Mutations in a nanobody against a CheY-like response regulator receiver domain

Target, a CheY-like response regulator receiver domain protein from Campylobacterales: MKILIVDDSKIARMGVIKSLKVVQPDAELIQATNGLEAVEFYEKENPDVVFLDLTMPVMDGYEALKRIREIDKEAQVIVVSADIQSEAKLRVLVAGAKNMYPKPINVDIMVQIFEQDLLL

Starting nanobody, numbered sequentially along the chain: EVQLVESGGGLVQPGGSLRLSCAASGFYISDYWMHWVRQAPGKGLEWIGRIEDGGRIDYAPSLKSLVTISRDNSKNTLYLQMNSLRAEDTATYYCVRYEFRGGRGDFIHWGQGTTVTVSS

Co-folded model of the target and the binder:
């Protein structure tokens, strides 16, 4: 299983990775630091799951989500964001994300993601 | 010219079932991502699910055992089947067309809504 983790914050990426290593210890983890890298690495690596931040330099997460879904209609994207407004969640879901969660992602939330949100 | 008209709402007893319809005009529903969204009184918007232009369907995890989205392209109509209705399913239900416009402010066309009241 390949998982792409996208966030411009190293601390945020490491938080997601720590939870992932508990829930999916054998997964290959790929890191991107902005939306443009996310799109490029999606094309190159064809990951099974993307964890995507919304606010990033160069290309934000809304644009990255759109482009990833254009590349792969089956793309499974989980948005991870500091923005907890219900309108932001609706926007990413209508754009094709599987779900959205506030930062930080803990192990319990990661278990829920793999049990309920993803088709693996 | 784009219109979405929901129908089929009303009063239903707990445990009952209801099928909502969304008649579309001005475009072909098979060309767009179509969504169901609801808003309970005094609450924020809740995404129910979508059917994509290729026919792929995704549901909110909490609702996927209770609802079924379908469409009839020859009637240009989207459907939401709801089963085992509970008082918490009382809401206005909206049919939504999503269109990527790039960046922020994606174009989302809403229907007028149809109201479902679950009450004994």
């Amino acid at each position: 299983m390949k998982i792409l983790i996208v966030d411009d914050s190293k601390i945020a990426r490491m938080g997601v990775i720590k939870s992932l290593k508990v829930v999916q210890p054998d997964a290959e983890l790929i890191q991107a630091t902005n939306g443009l890298e996310a799109v490029e690495f999606y094309e190159k690596e064809n990951p099974d799951v993307v964890f995507l931040d919304l606010t990033m330099p160069v290309m934000d997460g809304y644009e990255a989500l759109k482009r990833i879904r254009e590349i792969d209609k089956e793309a499974q994207v989980i948005v991870v964001s500091a923005d907890i407004q219900s309108e932001a969640k609706l926007r990413v879901l209508v754009a094709g994300a599987k779900n959205m969660y506030p930062k930080p992602i803990n192990v319990d939330i990661m278990v829920q993601i793999f049990e309920q949100d993803l088709l693996l | 010219e784009v219109q979405l008209v929901e129908s089929g709402g009303g009063l239903v007893q707990p445990g009952g079932s209801l099928r909502l319809s969304c008649a579309a005009s001005g475009f072909y529903i098979s060309d767009y991502w179509m969504h169901w969204v609801r808003q309970a009184p005094g609450k924020g918007l809740e995404w129910i699910g979508r059917i994509e232009d290729g026919g792929r369907i995704d549901y909110a995890p909490s609702l996927k055992s209770l609802v079924t989205i379908s469409r009839d392209n020859s009637k240009n109509t989207l459907y939401l089947q709801m089963n085992s209705l509970r008082a918490e399913d009382t809401a206005t239900y909206y049919c939504v067309r999503y269109e990527f416009r790039g960046g922020r402010g994606d174009f989302i066309h809403w229907g007028q809504g149809t109201t479902v009241t679950v009450s004994s």

All structures and binding outcomes below were computed predictions, and none was checked by experiment.

The first mutant combined F107K and I108L in CDR3 and was predicted to stabilize the complex greatly. Ile108 had only grazed target Val94, whereas Leu108 packed against it. Neither Phe107 nor Lys107 held a steady target contact. Elsewhere, binder Phe100 gained packing on target Glu70, and binder Asp106 a salt bridge with target Lys66. Leucine's shape may have suited the valine better, but the effects of the two mutations could not be separated. This mutant became the template, the design on which further mutations were made.

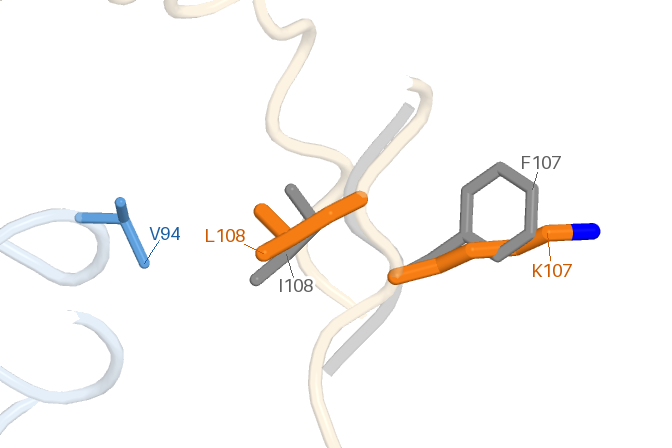
F107K and I108L with target Val94, showing old side chains in gray, new ones in orange and the target in blue. Dashes in these pictures mark polar contacts in a single prediction; the text counts only contacts that most of the models share.

For predicted binding, the CDR2 pair R56S and D58L was inconsequential. Ser56 lost the packing and salt bridge that Arg56 had made with target Glu74, and Leu58 replaced a salt bridge to target Lys98 with packing. Binder Trp33 gained contact with target Arg69 and binder Arg50 a hydrogen bond to the backbone of target Ala97, while binder Pro61 left target Asp117. The gains may have offset the lost charge pairs. The template was kept.

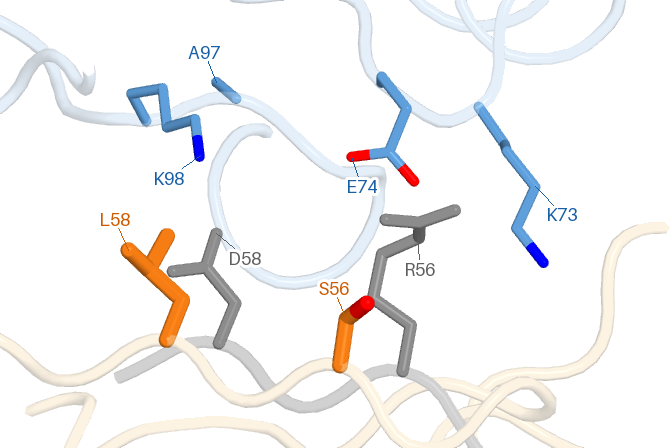
R56S and D58L with target Lys73, Glu74, Ala97 and Lys98.

After G54N in CDR2, the modelled interface was far less stable, and the mutation was dropped. Gly54 had made no lasting target contact, and Asn54 only brushed target Lys73, so the contacts did not explain the loss. The loop may have depended on glycine's backbone freedom.

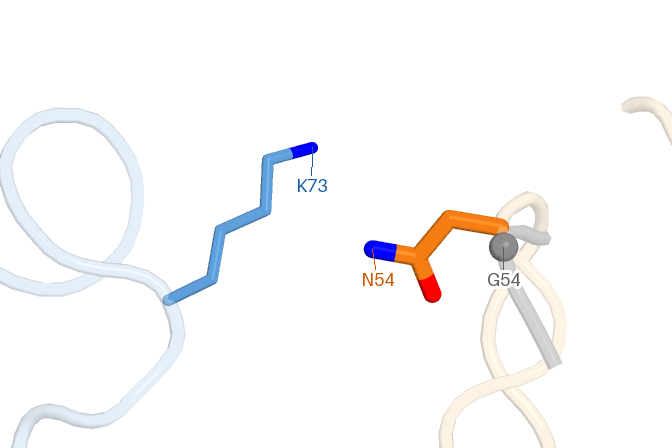
G54N with target Lys73.

Following L108H in CDR3, the computed complex was less stable. His108 scarcely reached target Val94, against which leucine had packed, and binder Phe100 lost its contact with target Glu70. A polar ring was probably a poorer partner for the nonpolar valine. Leu108 stayed.

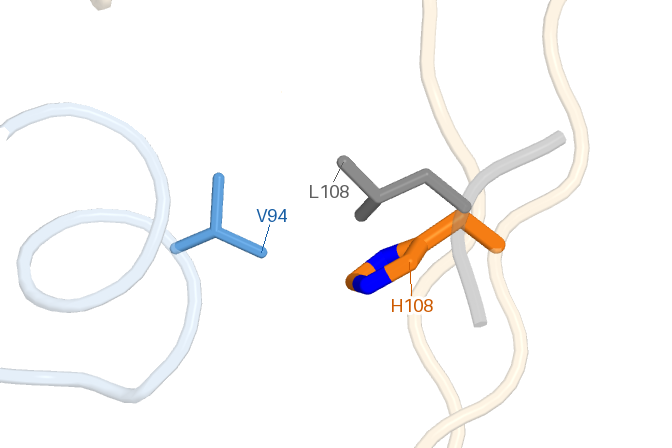
L108H with target Val94.

R50L in CDR2 sharply lowered predicted affinity and was set aside. Arg50 had hydrogen-bonded to the backbone of target Leu93 and rested against Gly96, despite lying near the like charge of target Arg69. The mutant could not be placed reliably on the target. Leucine's side chain cannot donate a hydrogen bond, and that loss plausibly outweighed any relief from repulsion.

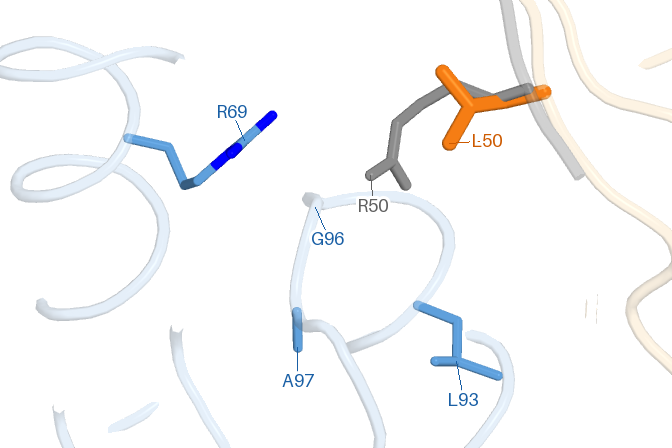
R50L with target Arg69, Leu93, Gly96 and Ala97.

G103P in CDR3 was predicted to stabilize the complex. Gly103 had lightly touched target Glu63, and Pro103 made no steady contact, but binder Phe100 gained packing on target Arg69. Proline restricts the backbone, so it may have helped indirectly by holding the loop in a useful shape. The mutation entered the template.

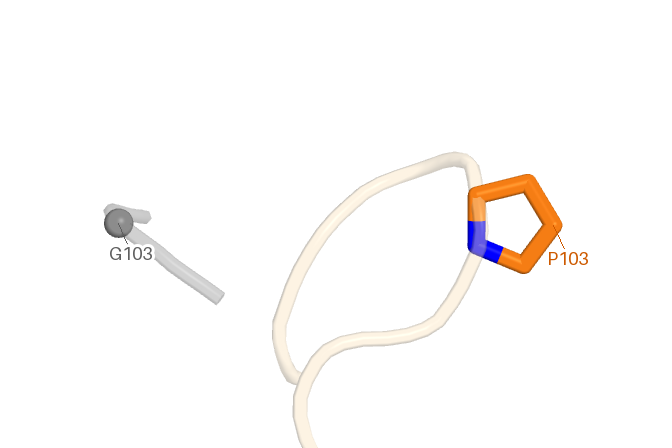
G103P, with the old binder laid onto the new pose and no target residue close enough to draw.

For predicted binding, H35F in CDR1 together with Y98I in CDR3 was very harmful. His35 had packed against target Val94 and hydrogen-bonded to its backbone, while Tyr98 had covered target Val94 and Ala95. No dependable binding arrangement emerged for the mutant. Losing the histidine's hydrogen bond, the tyrosine's broad ring or both could have been responsible. Neither mutation was kept.

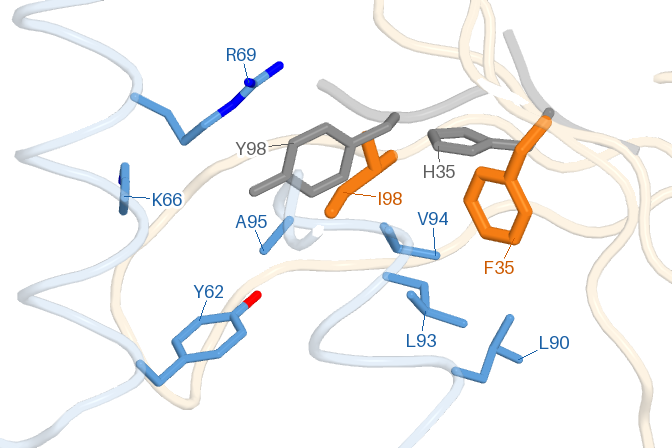
H35F and Y98I with target residues including Leu93, Val94 and Ala95.

With R50T in CDR2 and R101G in CDR3, the modelled interface was much less stable, and the template stood. Arg50 had contacted target Gly96 and the backbone of Leu93, and Arg101 had formed salt bridges with target Glu63 and Glu70. The mutant's position on the target was uncertain. The result agreed with R50L, although the share due to each lost arginine was unknown.

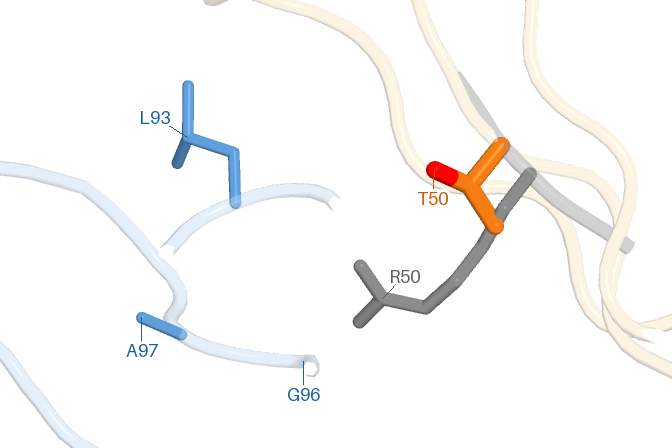
R50T with target Leu93, Gly96 and Ala97.

Following D58W in CDR2, the predicted complex was less stable. Trp58 packed against target Lys98 and Leu119 but gave up the salt bridge to Lys98. New contacts joined binder Leu45, Pro103 and Arg104 to target Ser86, Arg67 and Glu63, respectively, while binder Arg50 and Phe100 lost their packing on target Gly96 and Arg69. Since Leu58 had been tolerated alongside R56S, the cost may have come from the bulky ring shifting the interface more than from the missing charge alone. Asp58 was retained.

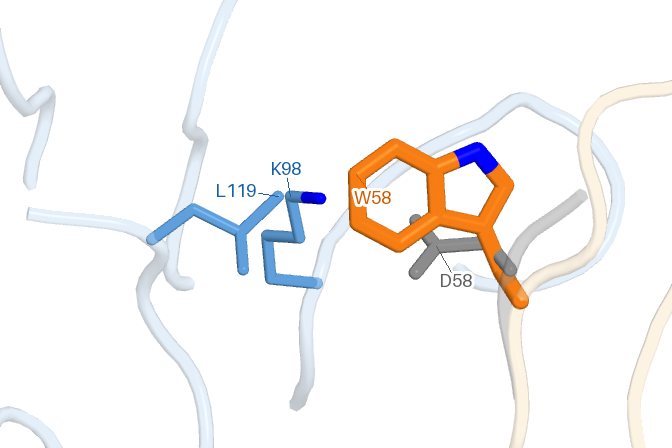
D58W with target Lys98 and Leu119.

R101K in CDR3 lowered the expected affinity and was not carried forward. Arg101 had paired with both Glu63 and Glu70 on a target helix, whereas Lys101 held neither, and binder Phe100 came away from target Arg69. Positive charge alone seemed insufficient here, perhaps because lysine lacks the reach and the broad hydrogen-bonding tip of arginine.

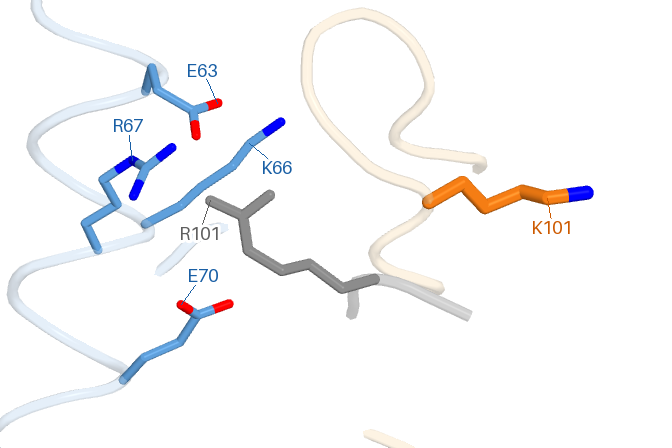
R101K with target Glu63, Lys66, Arg67 and Glu70.

F100P in CDR3 stabilized the computed complex. Phe100 had lain against target Lys66, Arg69 and Glu70, and Pro100 instead made a backbone hydrogen bond to Lys66. Binder Arg101 also came near the like charge of target Arg67. A stiffer loop offering a backbone oxygen may have suited this charged surface better than an aromatic ring. This mutant became the template.

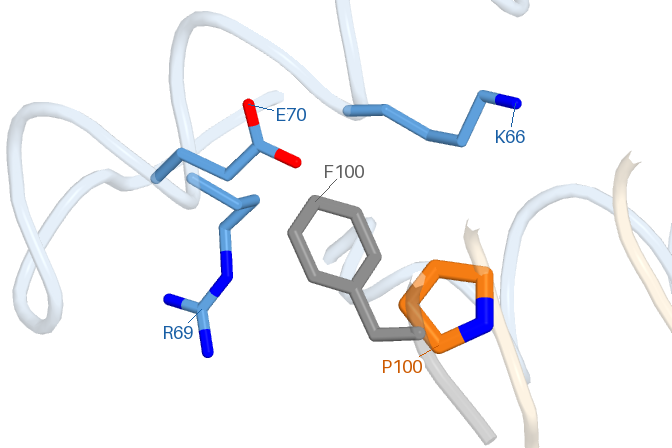
F100P with target Lys66, Arg69 and Glu70.

The CDR3 pair R101N and D106Y made little difference to predicted binding. Asn101 lost the salt bridges to target Glu63 and Glu70 and only skimmed Lys66, but it also removed a positive charge from beside target Lys66 and Arg67. Tyr106 exchanged the aspartate's salt bridge with target Lys66 for packing on target Arg91. Reduced repulsion and new packing may have balanced the losses. The template was unchanged.

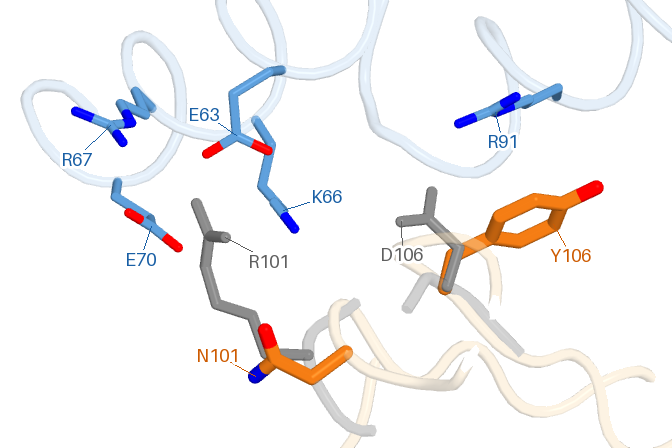
R101N and D106Y with target Glu63, Lys66, Arg67, Glu70 and Arg91.

After E52T in CDR2 and D106Q in CDR3, the interface was predicted to be far less stable. Glu52 had formed a salt bridge with target Arg69, and Asp106 another with target Lys66. The mutant gave no trustworthy bound structure. Removing both acids from a positively charged patch was a likely cause, but the pair did not show which mattered more. It was discarded.

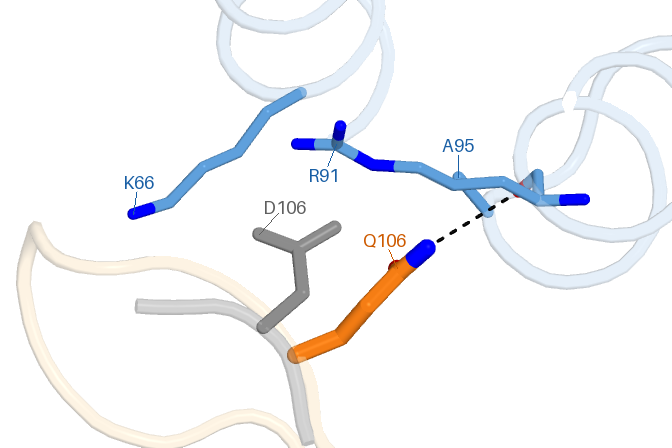
D106Q with target Lys66, Arg91 and Ala95.

Following Y98W in CDR3, the modelled complex was about equally stable. Trp98 preserved the tyrosine's packing on target Val94 and Ala95 and also reached Lys66. Either aromatic ring appeared able to cover this patch, and the added contact brought no clear benefit. Tyr98 remained in the template.

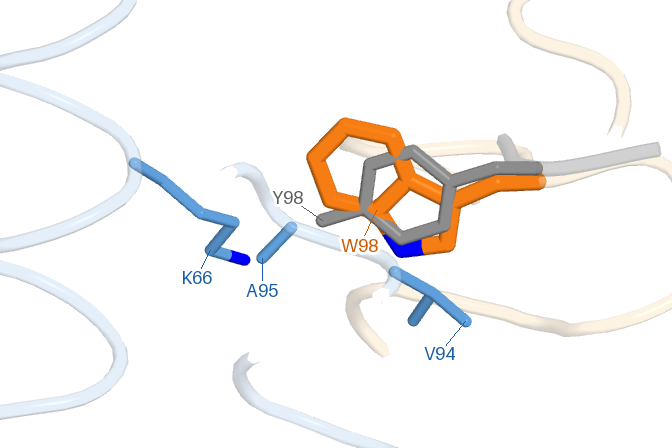
Y98W with target Lys66, Val94 and Ala95.

D106Q on its own lowered predicted affinity. Asp106 had packed and paired with target Lys66, while the neutral Gln106 found no steady partner. Binder Trp33 lost its packing on target Arg69, and binder Arg101 lost its salt bridge to target Glu63, though it also moved clear of Lys66. Unlike the tyrosine tried earlier, glutamine offered no replacement contact, which may explain the cost. The milder loss than in the double mutant suggested that E52T had also done harm. Asp106 stayed.

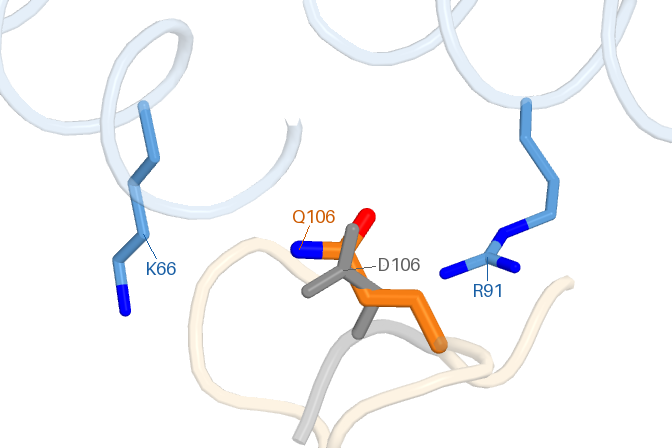
D106Q with target Lys66 and Arg91.

E52Y in CDR2 was predicted to destabilize the complex severely and was not kept. Tyr52 packed against target Arg69 and hydrogen-bonded to it, but the salt bridge was gone. Binder Arg50 moved away from Arg69 and bonded to the backbone of target Ala97, binder Asp53 paired with target Lys73, and binder Pro100 lost its hydrogen bond to target Lys66. Taken with E52T, this suggested that a neutral polar group could not stand in for the negative charge facing Arg69.

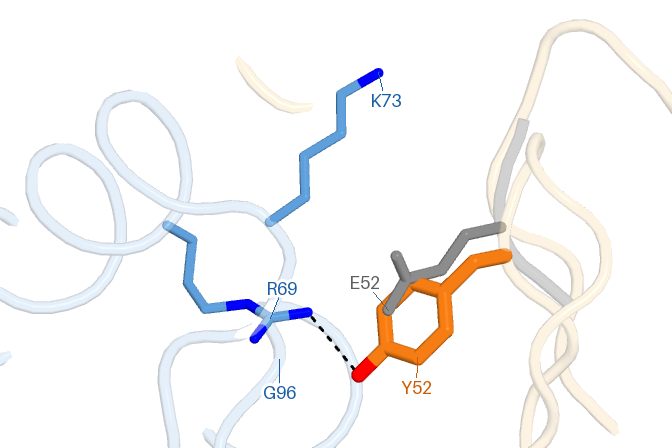
E52Y with target Arg69, Lys73 and Gly96.

The best design overall carried F100P, G103P, F107K and I108L. It was predicted to bind far better than the starting nanobody, and its interface was modelled with confidence.

Final sequence: EVQLVESGGGLVQPGGSLRLSCAASGFYISDYWMHWVRQAPGKGLEWIGRIEDGGRIDYAPSLKSLVTISRDNSKNTLYLQMNSLRAEDTATYYCVRYEPRGPRGDKLHWGQGTTVTVSS

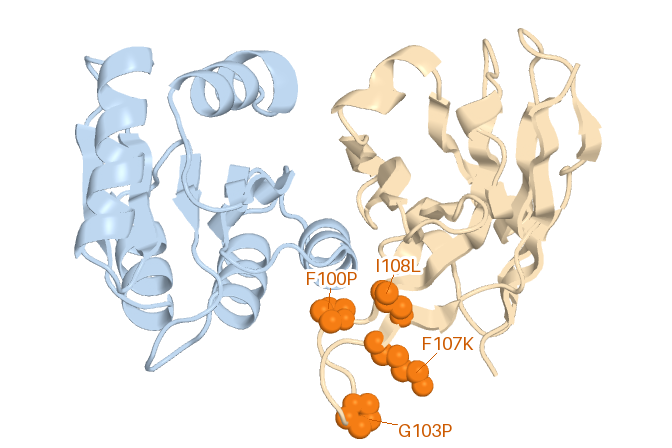
The whole final complex, with the target in pale blue, the binder in pale orange and the side chains that differ from the start as orange spheres.

The predictions favored a binder that covered the target's nonpolar helix surface from Leu90 to Ala95. Framework Val37, Leu45, Trp47 and Trp110, which were never varied, gathered around target Leu90. Target Val94 was best served by leucine at binder position 108, with an aromatic ring at 98 and the hydrogen-bonding His35 alongside. At the edge of this patch, the models preferred arginine at binder position 50 to reach the target backbone.

On the charged surface, the predictions favored binder Glu52 opposite target Arg69, Asp106 opposite target Lys66, and Arg101 between target Glu63 and Glu70, although positions 101 and 106 tolerated a joint change to asparagine and tyrosine. In the binder's loops, they favored proline at 100 and 103 and glycine at 54. They argued against replacing Arg50, neutralizing Glu52, and placing a bulky ring at 58, lysine at 101, glutamine at 106 or a polar ring at 108.